Mutations in a nanobody designed against a Streptomyces acyl carrier protein

The target is an acyl carrier protein from Streptomyces.

Target sequence: MTAYDTLKKIFVDDLKVPDDLIAPDATLKDIEFDSLALVELTVILERDLGVEIHEDELKELATLGDMARLVDERVAQAHA

Starting nanobody (VHH), numbered sequentially rather than by an antibody scheme: DVQLVESGGGLVQPGGSLRLSCAASGFTSDNYVYSWFRQAPGKEREFIGAIYRRVGLIYYADSEKGRFTISRDNSKNTLYLQMNSLRPEDTAVYYCAAEVLVGRRSRDSPDYWGQGTLVTVSS

All structures and outcomes are computed rather than measured, so every statement about binding is a prediction.

Round 1 puts leucine in place of Gly56 and threonine in place of Leu57 in the binder's CDR2, and the variant ranks far below the starting design. Gly56 only grazes target Met1, whereas Leu57 rests against target Thr2, Ala3, Leu49 and Val75. The variant cannot be placed reliably on the target. Lost hydrophobic contact and reduced loop flexibility are both plausible causes, and the starting design remains the incumbent.

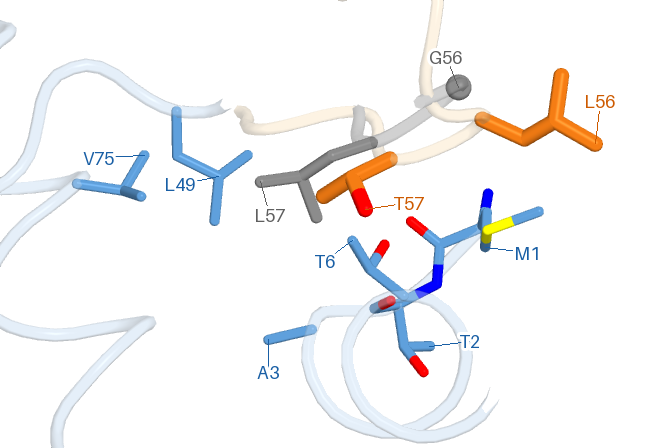
Leucine for Gly56 and threonine for Leu57, overlaid on the earlier pose, with old side chains gray, new ones orange and target residues, including Met1, Leu49 and Val75, blue. Here and below, any dashes link polar atoms that lie close in one sampled model; a bond that most other predictions lack is treated as absent in the text.

Round 2 tries methionine in place of Tyr52 and phenylalanine in place of Ile58, both in CDR2, and comes out far behind in the prediction. Tyr52 lies against target Leu49 and Val75 and hydrogen-bonds to target His79, while Ile58 pairs backbone to backbone with target Met1. No dependable pose emerges. Methionine lacks tyrosine's ring and hydroxyl, although either mutation could be responsible.

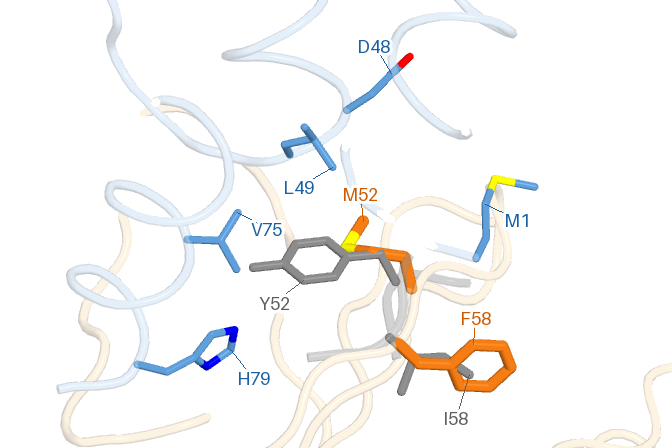
Methionine for Tyr52 and phenylalanine for Ile58, overlaid on the earlier pose near target Met1, Leu49, Val75 and His79.

In round 3, with phenylalanine in place of Tyr52 and valine in place of Ile58, predicted affinity falls sharply. The binding mode is again uncertain. Phenylalanine keeps the ring but lacks the hydroxyl, which suggests that the hydrogen bond to target His79 matters, though the shorter side chain at position 58 may contribute.

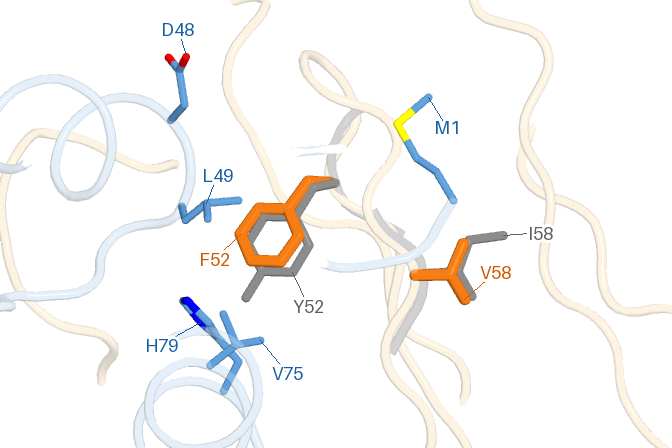
Phenylalanine for Tyr52 and valine for Ile58, with target Met1, Leu49, Val75 and His79.

Round 4 introduces tyrosine in place of Leu57, and the variant ranks higher. Tyrosine retains leucine's contacts with target Thr2, Ala3, Leu49 and Val75, adds packing against Thr6 and hydrogen-bonds to Asp72. Binder Gly56 also gains a backbone hydrogen bond with target Met1. The ring appears to suit this hydrophobic patch while carrying a polar tip to its acidic edge. This design becomes the incumbent.

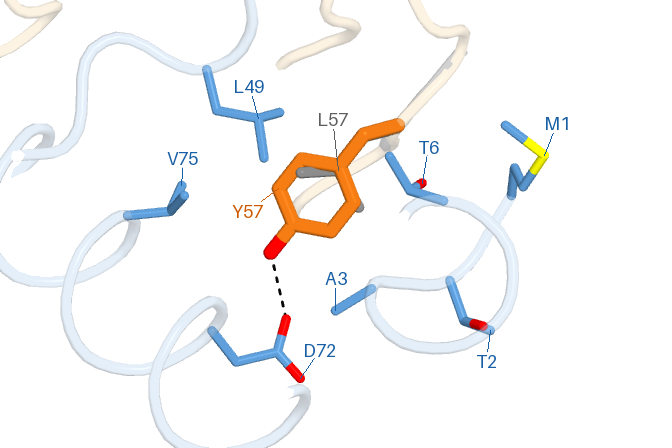
Tyrosine for Leu57, among target Thr2, Ala3, Thr6, Leu49, Asp72 and Val75.

Round 5 combines arginine in place of Val55 with methionine in place of Tyr59, a CDR2 pair predicted to be severely damaging. Val55 sits against target Thr6 and Asp48, and Tyr59 covers target Val75, Ala76 and His79. The variant has no trustworthy placement. A long, charged side chain may fit poorly in valine's space, or methionine may be a poor substitute for the flat aromatic surface.

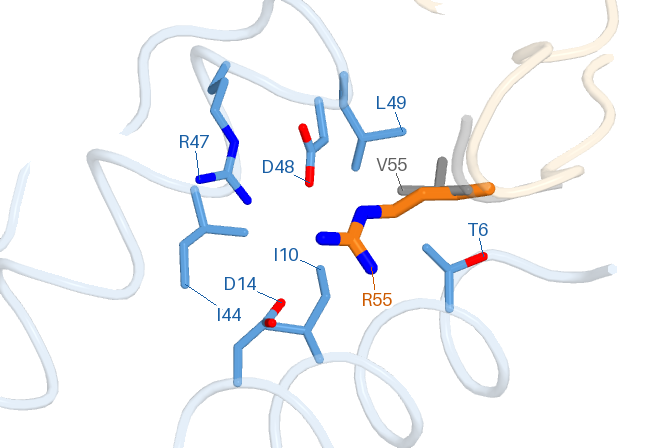
Arginine for Val55, overlaid on the earlier pose near target Thr6, Ile10, Asp48 and Leu49.

In round 6, glycine in place of Arg105 in CDR3 is predicted to be tolerated, ranking about level with the incumbent. Arginine's packing against target Gly50 dwindles to a marginal contact, so that packing seems to contribute little. The mutation is not carried forward.

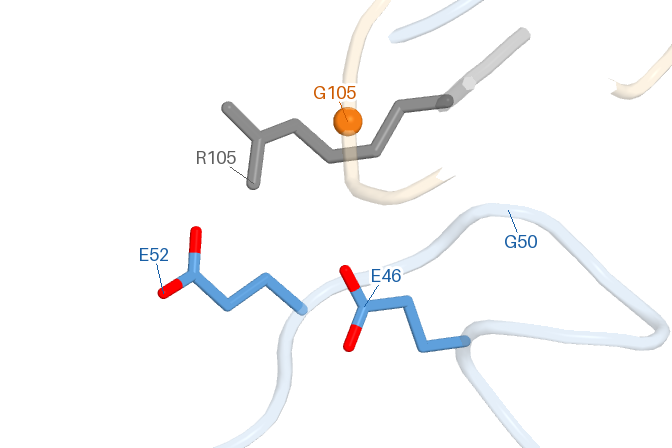
Glycine for Arg105, with target Glu46, Gly50 and Glu52.

Round 7 places threonine at Val102 and tyrosine in place of Asp108, both in CDR3, and comes out ahead in the prediction. Neither original residue has a persistent target contact, nor does Thr102. Tyr108, however, forms a backbone-to-backbone hydrogen bond with target Ala78 and leans on target His79. These contacts make position 108 the likelier source of the gain, although the mutations are not tested separately. Both enter the incumbent.

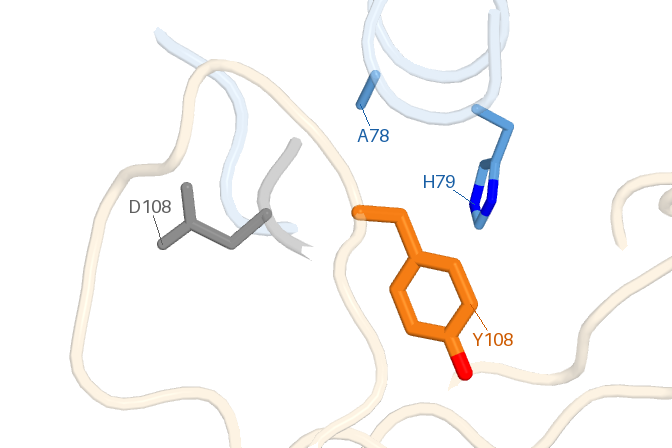
Tyrosine for Asp108, beside target Ala78 and His79.

With tryptophan in place of Leu101 in CDR3, the round 8 variant ranks far lower. Leucine contacts target Asp48, Leu49 and Gly50, where a helix gives way to a loop. Tryptophan keeps the latter two but exchanges target Asp48 for Arg47. This modest shift does not explain so large a loss, though the bulky indole may fit the surface less well.

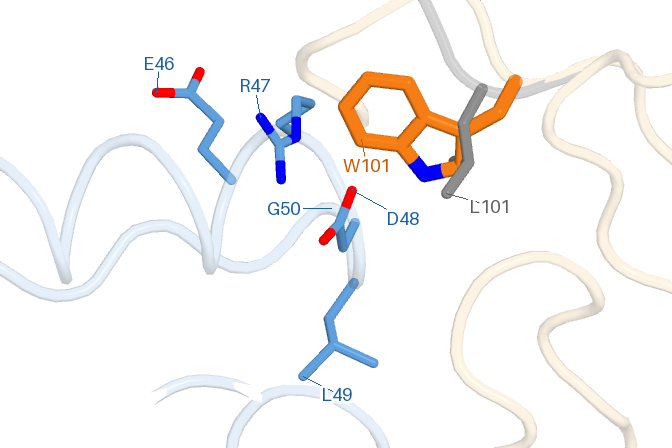
Tryptophan for Leu101, with target Arg47, Asp48, Leu49 and Gly50.

Round 9 tests arginine in place of Leu101, and predicted affinity falls steeply. Leucine's packing gives way to glancing contacts with target Arg47 and Gly50, and binder Asn31 in CDR1 loses its hydrogen bond to the backbone of target Arg47. Together with the tryptophan result, this suggests that position 101 needs a hydrophobic side chain of moderate size.

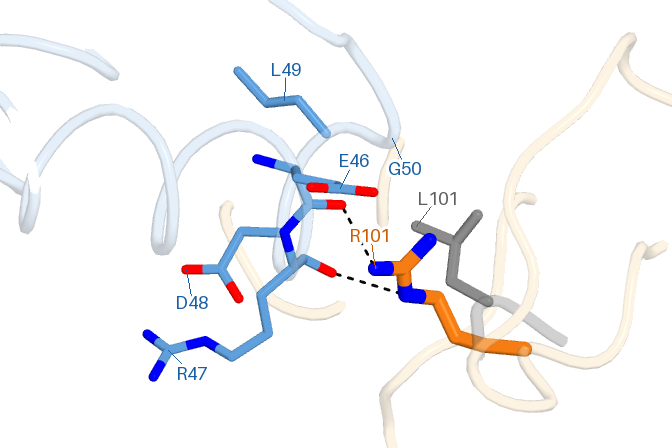
Arginine for Leu101, alongside target residues Glu46 to Gly50.

In round 10, glutamate in place of Val55 is predicted to be highly damaging. Glutamate preserves valine's contacts with target Thr6 and Asp48 and also reaches Leu49, but it brings a negative charge close to that of Asp48. Repulsion, along with the cost of partly burying a carboxylate, probably outweighs the extra packing.

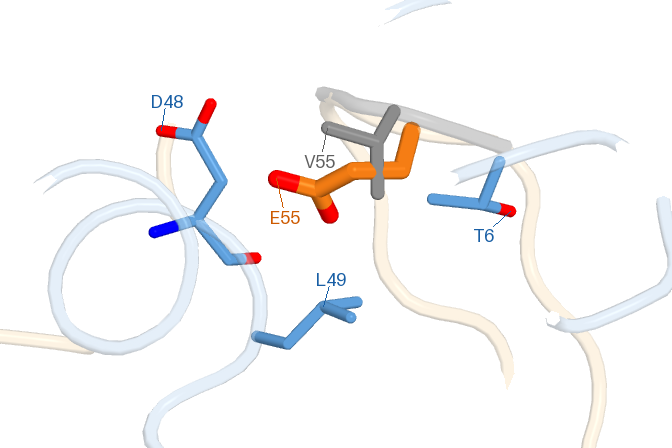
Glutamate for Val55, with target Thr6, Asp48 and Leu49.

Round 11 pairs leucine in place of Gly56 with valine in place of Arg104 in CDR3, and the variant ranks far below the incumbent. Position 56 trades its backbone hydrogen bond with target Met1 for one to Thr6 and contacts target Lys9. Val104 still touches target Glu46 and Glu52 but cannot keep arginine's salt bridge to Glu52. Binder Tyr108 gains packing against target Ala78 and a hydrogen bond to the backbone of target Leu49, yet these do not compensate. Either mutation could account for the decline.

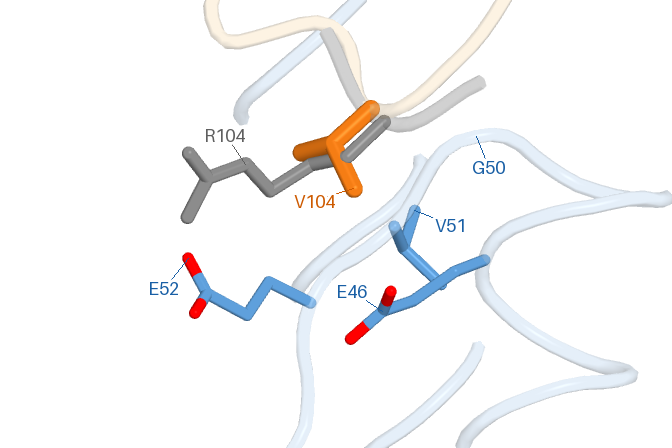
Valine for Arg104, near target Glu46 and Glu52.

Round 12 has tyrosine in place of Ser106 and isoleucine in place of Tyr108, both in CDR3, and comes out behind in the prediction. Ser106 only brushes target Gln77 and Ala78, and Tyr106 likewise skims Ala78. Ile108 keeps the backbone hydrogen bond with target Ala78 and the contact with His79, and adds packing against Ala78. The contacts offer no clear reason for the loss.

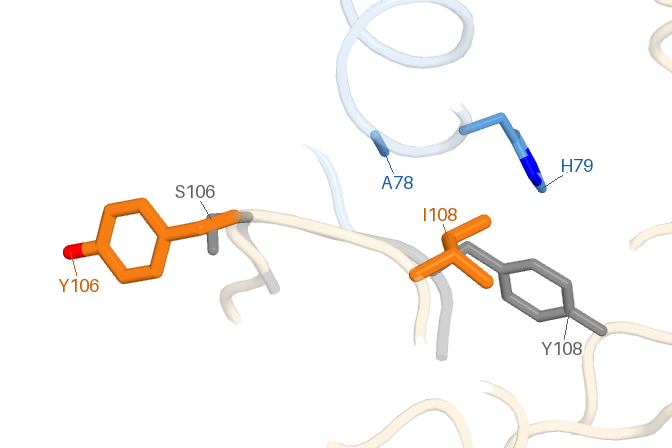
Isoleucine for Tyr108 and tyrosine for Ser106, with target Ala78 and His79.

In round 13, leucine in place of both Tyr52 and Arg104 makes predicted affinity fall substantially. The complex cannot be modeled with confidence. Leucine can supply neither the hydrogen bond from Tyr52 to target His79 nor the salt bridge from Arg104 to target Glu52, and this round does not distinguish the effects.

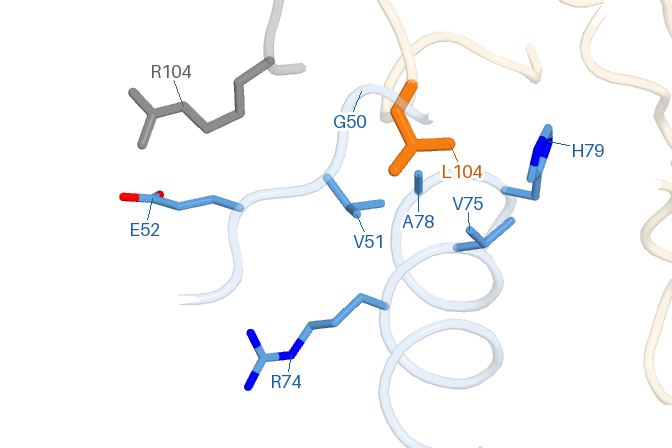
Leucine for Arg104, overlaid on the earlier pose near target Gly50, Glu52, Arg74 and Ala78.

Round 14 takes leucine in place of Tyr52 alone, and the variant ranks far lower. It too lacks a reliable pose, so replacing this tyrosine is enough to unsettle the modeled interface. Hydrophobic character alone appears insufficient at a position that both covers target Leu49 and Val75 and hydrogen-bonds to His79.

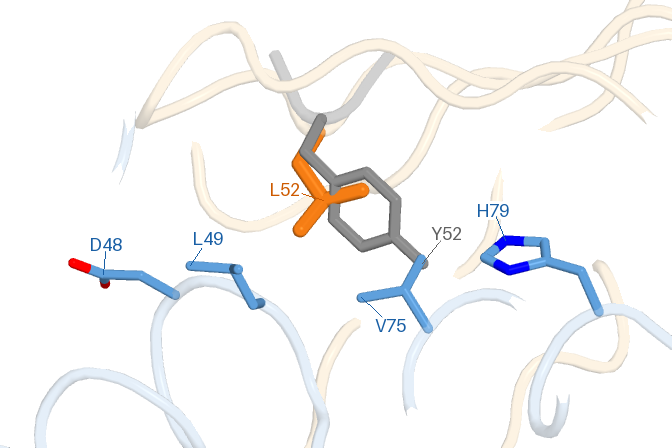
Leucine for Tyr52, with target Asp48, Leu49, Val75 and His79.

Alanine in place of Tyr52 and arginine in place of Tyr59, the mutations of round 15, are together predicted to be severely damaging. In the incumbent, both tyrosines engage target Val75 and His79, and without them no convincing arrangement is found. Since losing Tyr52 could be sufficient, the result says little about Arg59 itself.

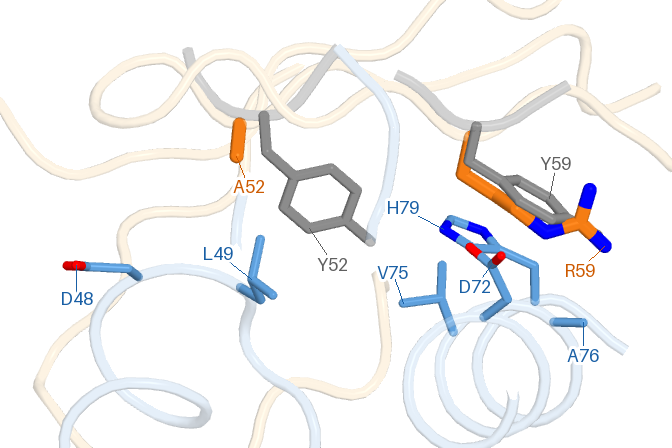
Arginine for Tyr59 and alanine for Tyr52, with target Leu49, Val75, Ala76 and His79.

Round 16 puts leucine in place of Ala50 and serine in place of Tyr52 in CDR2, and comes out far behind in the prediction. Leu50 packs against target His79, which alanine scarcely reaches, but Ser52 gives up tyrosine's contacts and only grazes target Asp48. Binder Tyr59 also loses contact with target His79, while binder Asn31, Tyr57 and Tyr108 gain packing against target Arg47, Val71 and Ala78, respectively. Serine has a hydroxyl but is presumably too short to stand in for tyrosine.

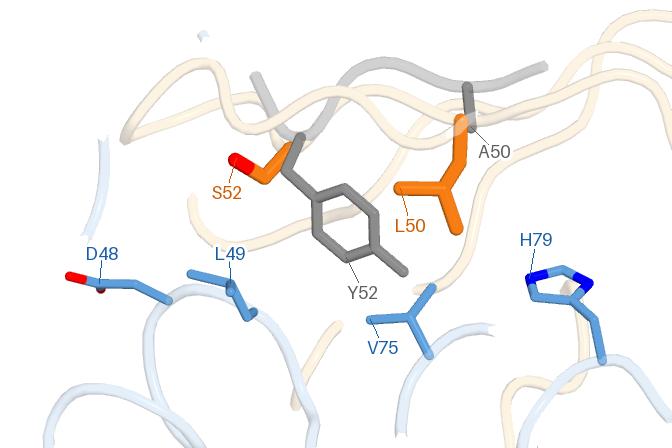
Serine for Tyr52 and leucine for Ala50, with target Asp48, Leu49, Val75 and His79.

In round 17, with leucine in place of Tyr34 in CDR1 and arginine in place of Tyr108, predicted affinity rises. Position 34 has no lasting target contact before or after. Arg108 retains the backbone hydrogen bond with target Ala78 and the contact with His79, adding packing against Ala78 and a hydrogen bond to the backbone of target Gly50. Binder Arg107 also gains a hydrogen bond to the backbone of target Ala80. Arginine's reach and hydrogen-bond donors plausibly suit this site, although a contribution from Leu34 cannot be excluded. Both mutations join the incumbent.

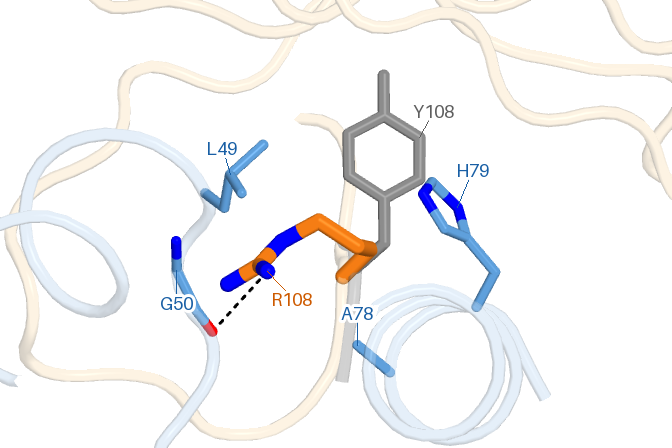
Arginine for Tyr108, with target Leu49, Gly50, Ala78 and His79.

Round 18 introduces tyrosine in place of Arg105, and the variant ranks lower. Arginine's faint contact with target Gly50 disappears, and neighboring binder Arg107 loses its hydrogen bond to target Ala80. Because glycine is tolerated here in an earlier incumbent, the cost may reflect an indirect effect of the ring on CDR3 more than a need for arginine.

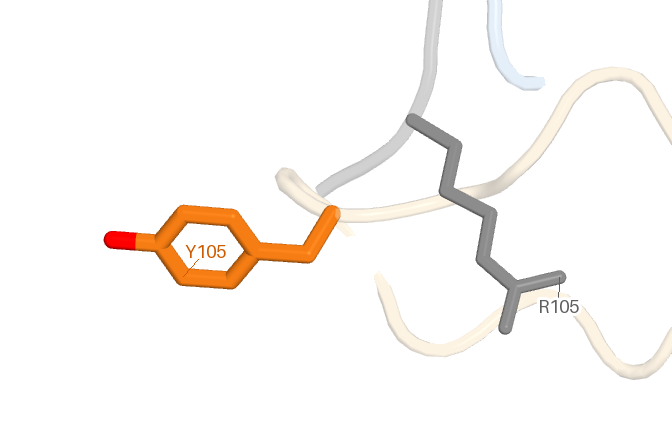
Tyrosine for Arg105, with the old binder overlaid on the new pose and no target residue near enough to draw.

Round 19 combines asparagine in place of Tyr57 with isoleucine in place of Arg108, and predicted affinity falls sharply. The variant's position on the target is unresolved. Asparagine is probably too small to cover the patch around target Leu49 and Val75 while reaching Asp72, and isoleucine has no side-chain donor for target Gly50. Their separate effects are unknown, and the incumbent stands.

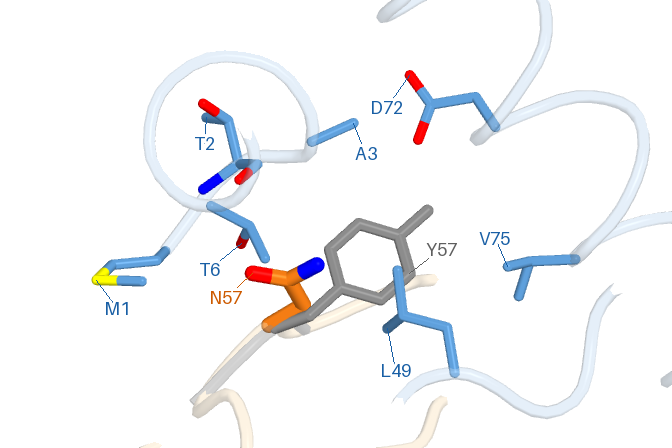
Asparagine for Tyr57, overlaid on the earlier pose near target Thr6, Leu49, Asp72 and Val75.

The best design overall is that of round 17, which ranks far above the start and has a confidently predicted interface. It carries leucine in place of Tyr34, tyrosine in place of Leu57, threonine in place of Val102 and arginine in place of Asp108.

Final sequence: DVQLVESGGGLVQPGGSLRLSCAASGFTSDNYVLSWFRQAPGKEREFIGAIYRRVGYIYYADSEKGRFTISRDNSKNTLYLQMNSLRPEDTAVYYCAAEVLTGRRSRRSPDYWGQGTLVTVSS

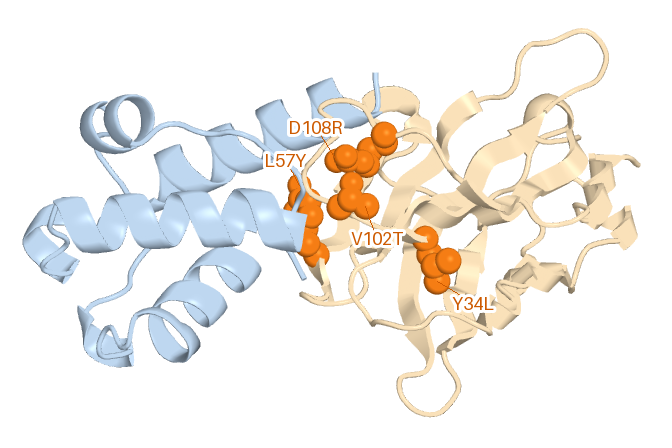
The whole final complex, with the target pale blue, the binder pale orange and the side chains that differ from the start as orange spheres.

The predictions favor a binder whose CDR2 covers target Leu49, Val75 and His79 with aromatic rings and hydrogen-bonds to nearby polar groups. Binder Tyr52 and Tyr57 do both, bonding to target His79 and Asp72, respectively, and Tyr59 and framework Phe47 complete the packing. Small to medium hydrophobic side chains are preferred near target Asp48 and Leu49, namely valine at binder position 55 and leucine at 101. Backbone hydrogen bonds hold both ends of the target chain, with binder Gly56 and Ile58 meeting Met1 and binder Arg108 meeting Ala78. The preferences for Gly56, Ile58, Tyr59, a salt-bridging Arg104 and a long hydrogen-bond donor at 108 are less certain, since they rest on paired mutations. The predictions disfavor every tested variant lacking Tyr52, as well as negative charge at binder position 55, tryptophan or arginine at 101, and tyrosine at 105.